# Editing a nanobody against a DUF559 protein

The target is a DUF559 domain-containing protein from Sphingomonadales.

Target sequence: MPRDLSKARELRDNLSLPEGLLWRLLKGSPDGVHFRSQHPIGDYVLDFYCAKAKVAFEIDGIAHDMGDRPERDAARDAWLKGLGIEVVRIPATDVLKSPEDVAESIVRYCKR

Starting nanobody, numbered sequentially along the chain: EVQLVESGGGLVQAGGSLRLSCVASGIIVSEEILAWYRQPPGNERDWVATIYDTQIYYADSVKGRFTVSRDNAKNTLYLQMNSLEPEDTATYYCWDYIELIWGQGTLVTVSS

A model of the two together, with the target as the first chain:
């Protein structure tokens, strides 16, 4: 096979494109920081979760859409905060611009 | 060897249109994660648009004016640029997120 197409197909299976680009960088436990993708908790599924830091990272869709779901997000965030879990939102456009820069920032955030 | 070759740049009046091409070899355009970036004179590269399968994302600054498309028979990615403004002046690059390669770039100059 002239290229490894399995990497592109892995991105399609469970994740949006921005999520897939970011997961490729996080799944290898960079700097020893472990992440879970599509982590179920309660009635919710978190895009990315670092259990050690108790931080969820949520990739917002295309940034101009302010929230076809602002009320549900607020309820979820409050529920997660009650469990001691912080939610950090990341614009999908930031991931598309530089998934490496976003991954580096996420790892640094979890190590603080 | 994977190569991306951009073409179609040139001088155009404000309000005009231009179509850029990115001809790929060593990959299959319809199965790859590809993007257009641009680098204005004296500035860093900015993300313009990304395409993968049926997913297409645009930067806010170009949304509604630029359209990405593919011609699978020619293994070519296109950027149709309409309603051009002087701020669109830049060298435009094709990028492959998986192979991590850039094309050589094609210069677009928009005059008032």

All structures and binding effects described here are computed, and none has been measured.

## The CDR loops around target L17 and L96

How does the starting binder fare with E31D/I33V/Y57M, given that E31 rests on target L5, I33 on target L11 and L17, and Y57 on target L17, I62 and L96?

It comes out far behind in the prediction, with no reliable placement on the target. All three side chains shrink, which may leave this largely hydrophobic surface poorly covered.

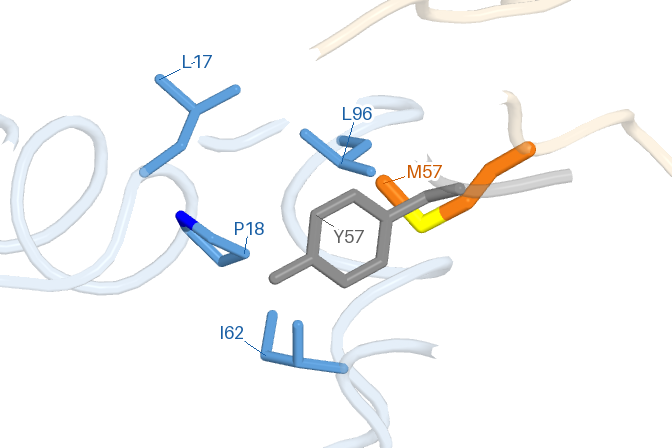
Y57M near target L17, P18, I62 and L96, with the old side chain gray, the new one orange and target residues blue. Only one of the repeated predictions is pictured each time, with dashes for its possible hydrogen bonds; some don't hold up in repeat predictions, and the text doesn't count them.

What about E31P/Y52F/D53F? Binder E31 touches target L5, and D53 forms a salt bridge with target R12. Binder Y52 lies against target A8, R12 and L17 and hydrogen-bonds to the A8 backbone.

The prediction puts this variant far behind, its pose unresolved. The phenylalanines remove a hydroxyl and a charge, while proline restricts CDR1; any of these could contribute.

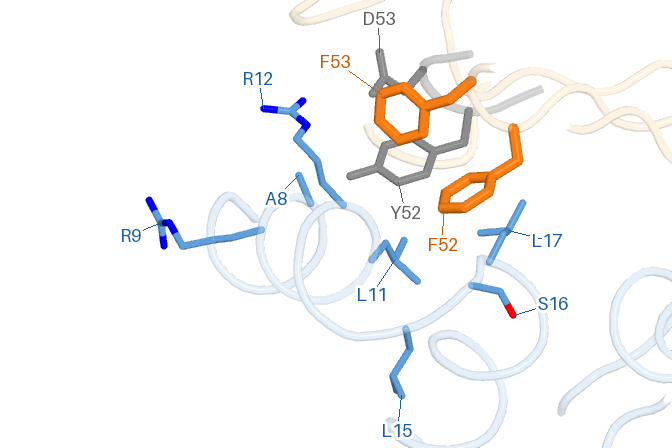
Y52F and D53F near target A8, R12 and L17.

Binder E32 has no stable contact, while Y97 lies against target L21 and P99 and hydrogen-bonds to the target L96 backbone. What does E32R/Y97L do?

This pair lands far behind in the prediction and yields no dependable pose. Reversing the charge beside the target's basic N-terminal stretch may be costly, but that cannot be separated from the loss of the tyrosine.

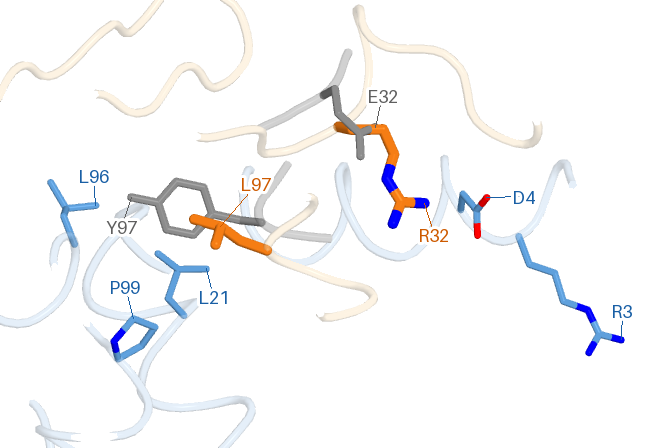
Y97L and E32R near target R3, L21, L96 and P99.

How does E32S/Y52W compare, replacing the binder's uninvolved E32 and the tyrosine that meets target A8, R12 and L17?

It too comes out far behind in the prediction, without a trustworthy pose. The larger ring or the lost negative charge could be responsible. The starting design remains the current lead.

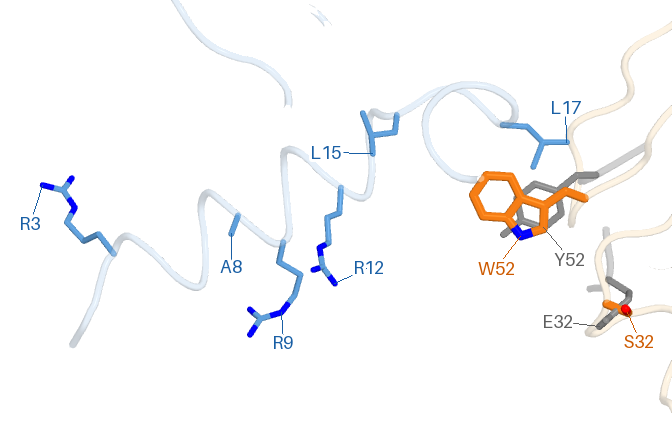
Y52W and E32S near target R3, A8, R12 and L17.

## CDR3 and CDR2 at the target's helices

Binder Y58 has no lasting contact, I98 only grazes target L11 and R24, and L100 only grazes target E100. What follows from Y58K/I98L/L100Y?

The variant comes out ahead in the prediction and becomes the current lead. Binder L98 settles against target R24, Y100 contacts and hydrogen-bonds to target E100, and K58 just brushes target I62. Leucine may fit the arginine's hydrocarbon stem better, and tyrosine offers the glutamate a donor, though no edit is tested alone.

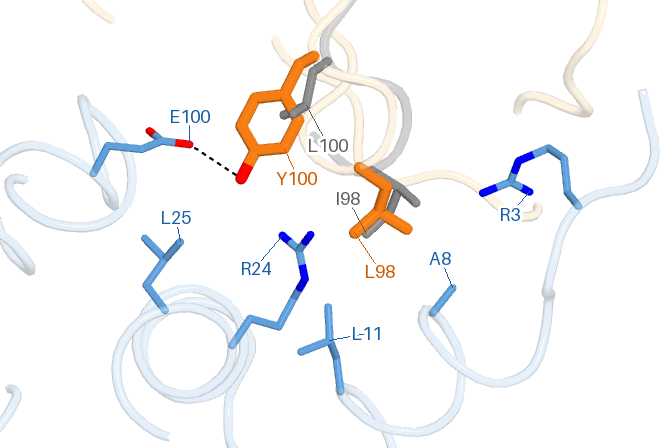
I98L and L100Y near target L11, R24 and E100.

In the current lead, binder Y52 bonds to the target A8 backbone and touches R12 and L17. Binder Y97 bonds to the target L96 backbone and touches L21, L96 and P99. What happens with Y52I/Y97V?

The result is far behind in the prediction, with no credible placement. Neither new side chain can hydrogen-bond, and giving up both rings together may remove too much support.

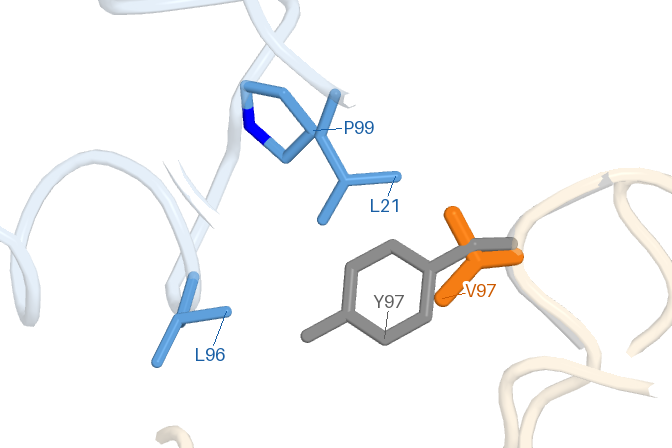
Y97V near target L21, L96 and P99, with the variant laid onto the earlier design's pose.

What if those same tyrosines stay aromatic, in Y52W/Y57F/Y97W? The other residue replaced, binder Y57, lies against target L17, P18 and L96.

This variant falls far behind in the prediction, and its pose is uncertain. Aromatic character alone seems insufficient, perhaps because two bulkier rings are hard to fit at once.

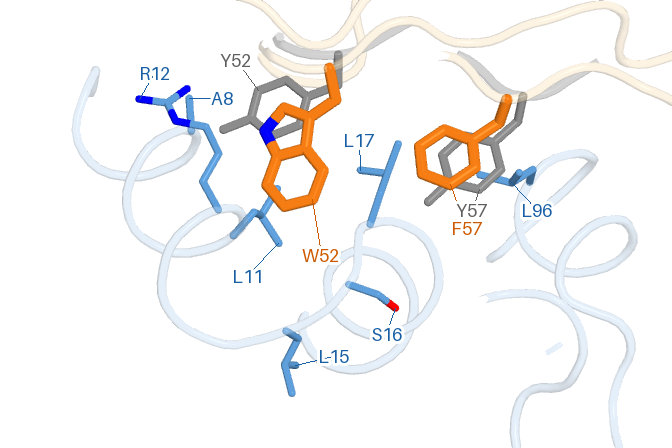
Y52W and Y57F near target A8, R12, L17 and L96.

Binder Y52 meets target A8, R12 and L17, Q55 skims target L17, and Y100 hydrogen-bonds to target E100. Where does Y52W/Q55E/Y100F end up?

It ends up behind in the prediction. Binder W52 keeps the backbone bond and adds close contact with target A8 and L11, while E55 forms a salt bridge with target R12. Binder F100 still touches target E100 but cannot hydrogen-bond to it, a loss that may outweigh the gains. Tryptophan at 52 can at least be accommodated in this combination.

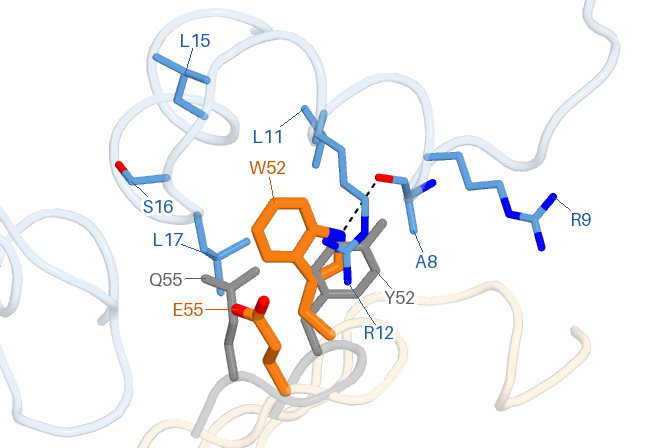
Y52W and Q55E near target A8, L11, R12 and L17.

How does Y97F/L98T fare, when binder Y97 touches target L21, L96 and P99 and bonds to the L96 backbone, and binder L98 rests on target R24?

The prediction leaves it far behind, with no settled pose. Short, polar threonine may cover the arginine's stem poorly, just as position 97 gives up its hydroxyl.

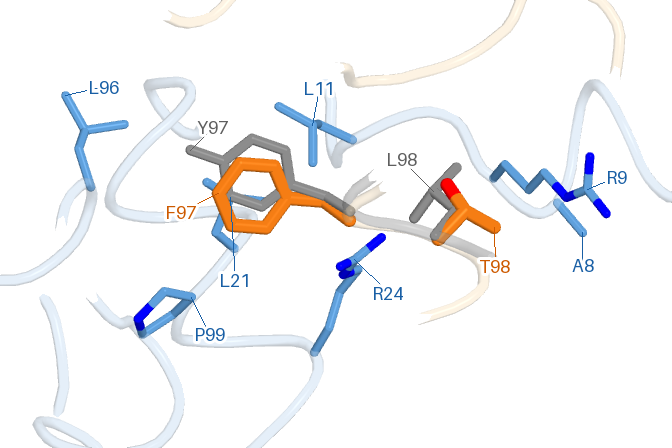
Y97F and L98T near target L21, R24, L96 and P99.

Binder T50 and Y97 both contact target L96, and binder Y100 bonds to target E100. What is the effect of T50I/Y97R/Y100W?

The variant comes out far behind in the prediction and cannot be placed reliably. Arginine brings a charge to the hydrophobic patch around target L21 and L96, and the other edits add bulk, so several causes are plausible.

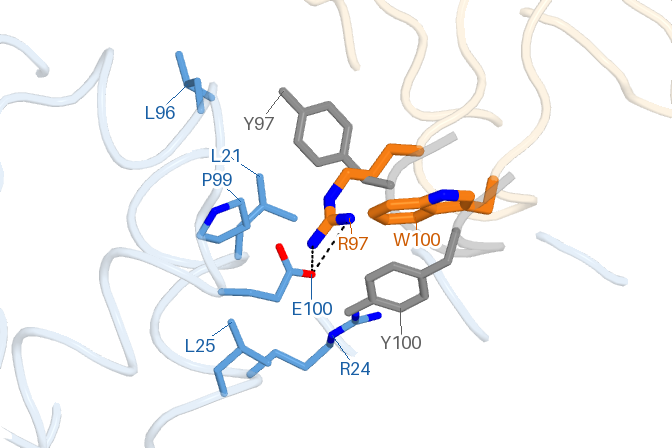
Y97R and Y100W near target L21, L96, P99 and E100.

What does I33L/D53Y/Y57F bring? Binder I33 touches target L17, D53 now only brushes target R12, and Y57 covers target L17, P18 and L96.

It finishes behind in the prediction. Binder L33 adds target L21, Y53 finds no stable partner, and F57 keeps target L96 but trades L17 and P18 for I62. Binder L98 gains target L11, yet binder Y37, Y97 and Y100 lose close contact with target K97, P99 and E100, respectively. The local changes may loosen the fit along that side of the site.

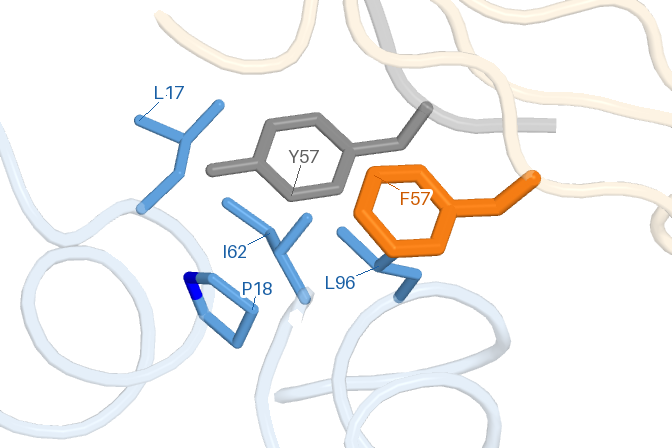
Y57F near target L17, P18, I62 and L96.

Binder L98 rests on target R24, and binder E99 has no regular partner in the current lead. How does L98R/E99D turn out?

Far behind is where the prediction puts it, with no dependable pose. An arginine facing target R24 could be repelled, although the shortened acid at 99 may also matter.

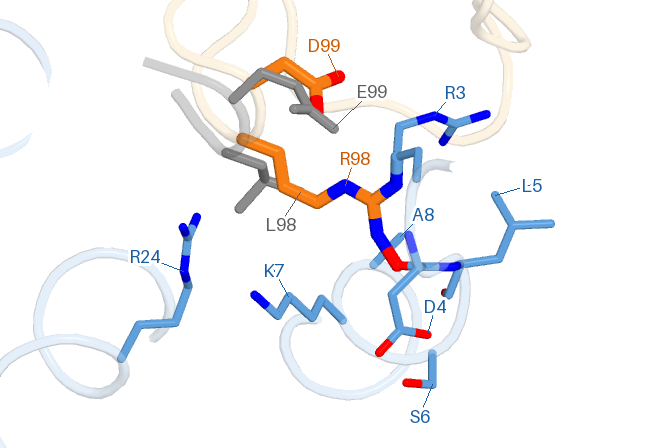
L98R and E99D near target R3, K7, A8 and R24.

## The target's N-terminal stretch

Binder E31 touches target L5, while Y97 contacts target L21, L96 and P99 and bonds to the L96 backbone. What comes of E31Q/Y97V?

This variant comes out ahead in the prediction and becomes the current lead. The pose shifts, leaving binder V97 only grazing target L21 and Y37 without its close contact with target K97. In exchange, the backbone of binder Q31 hydrogen-bonds to target S6, as does binder E32. Binder I33 gains target A8, and Q55 bonds to the target L17 backbone.

The smaller valine may let the binder settle toward these contacts. Since Y97V was far behind in the prediction when paired with Y52I, its effect seems to depend on keeping Y52, gaining Q31, or both.

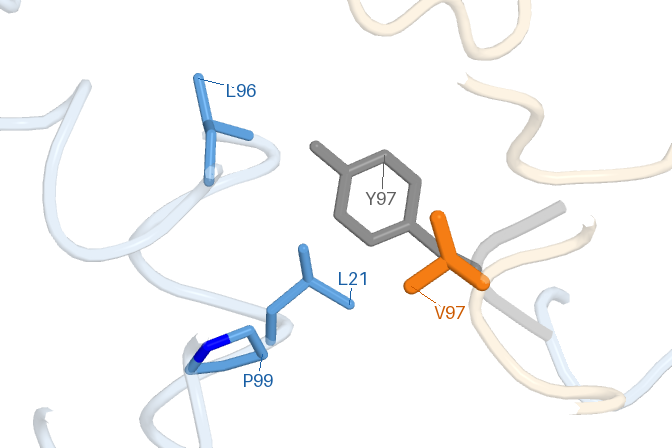
Y97V near target L21, L96 and P99.

Binder I28 makes no lasting contact, I33 lies against target A8 and L17, and L98 now meets target K7, A8 and R24. How does I28P/I33V/L98I compare?

It drops behind in the prediction. Binder P28 stays uninvolved, V33 keeps only target L17, and I98 keeps only target R24. The pose moves, and although binder Y57 gains target I62, the bonds to target S6 disappear. The original side chains at 33 and 98 probably reach A8 better, helping hold this stretch against CDR1.

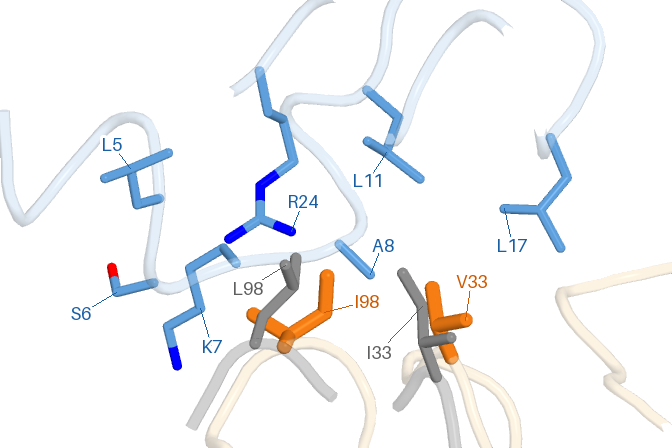
L98I and I33V near target S6, K7, A8, L17 and R24.

What about E32R/T50M/L98F, where binder E32 bonds to target S6, T50 touches target L96, and L98 meets target K7, A8 and R24?

The prediction places it far behind, with the pose unresolved. Arginine replaces a hydrogen-bond acceptor with a positive charge near target K7, and the larger residues at 50 and 98 may crowd the interface.

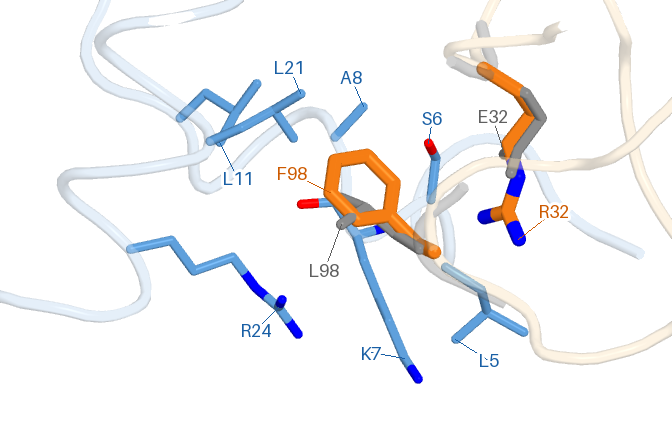
L98F and E32R near target S6, K7, A8 and R24, with the variant laid onto the earlier design's pose.

## The edges at target L17 and E100

Binder Q55 touches target L17 and bonds to its backbone, K58 has no stable contact, and Y100 hydrogen-bonds to target E100. What does Q55E/K58Y/Y100K do?

It comes out ahead in the prediction, and all three edits are kept. Binder K100 forms a salt bridge with target E100, while E55 retains the L17 interactions and adds target S16. The restored binder Y58 just brushes target T93, and Y37 loses its bond to the target L96 backbone. Charge pairing at 100 is a plausible benefit, especially as Q55E was behind in the prediction alongside Y52W/Y100F, but no edit is isolated.

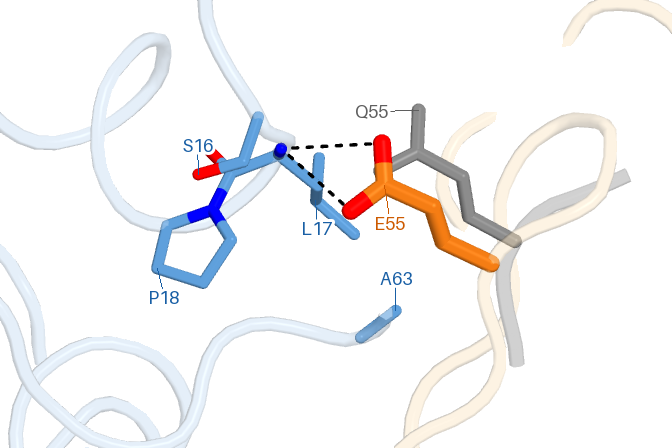
Q55E near target S16, L17, P18 and A63.

## What this target wants from a binder

The best design overall carries E31Q/Q55E/Y97V/I98L/L100K relative to the start. It comes out far ahead of that design in the prediction, with a moderately confident modelled interface.

Final sequence: EVQLVESGGGLVQAGGSLRLSCVASGIIVSQEILAWYRQPPGNERDWVATIYDTEIYYADSVKGRFTVSRDNAKNTLYLQMNSLEPEDTATYYCWDVLEKIWGQGTLVTVSS

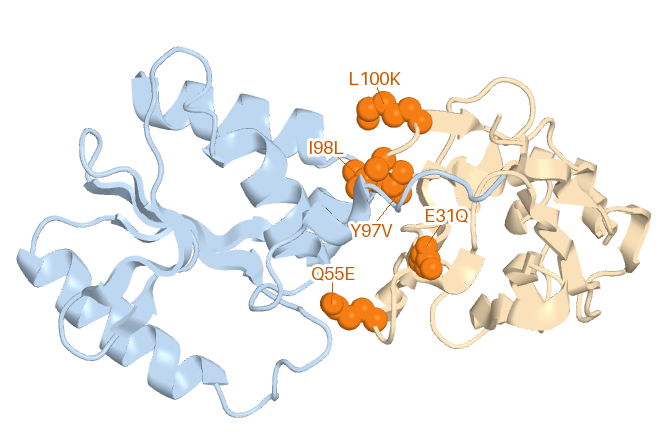
The whole final complex, with the target pale blue, the binder pale orange and side chains that differ from the start as orange spheres.

The predictions favor hydrophobic and aromatic cover for the target's two central leucines. Binder I33, Y52 and Y57 surround target L17, while W47, T50 and Y57 meet target L96. Leucine at binder 98 spans target K7, A8 and R24. A small valine can serve at binder 97 in the shifted pose seen with Q31.

Around that core, they favor well-matched polar groups. Binder E32 and the Q31 backbone bond to target S6, and binder Y52, E55 and Y37 bond to the target backbone at A8, L17 and K97, respectively. Binder 100 suits a donor or positive charge facing target E100.

The predictions argue against replacing binder Y52 or Y57, shortening I33, putting arginine at 32, 97 or 98, or leaving target E100 without a polar partner. Because every variant combines edits, these are tendencies rather than proven effects of single residues.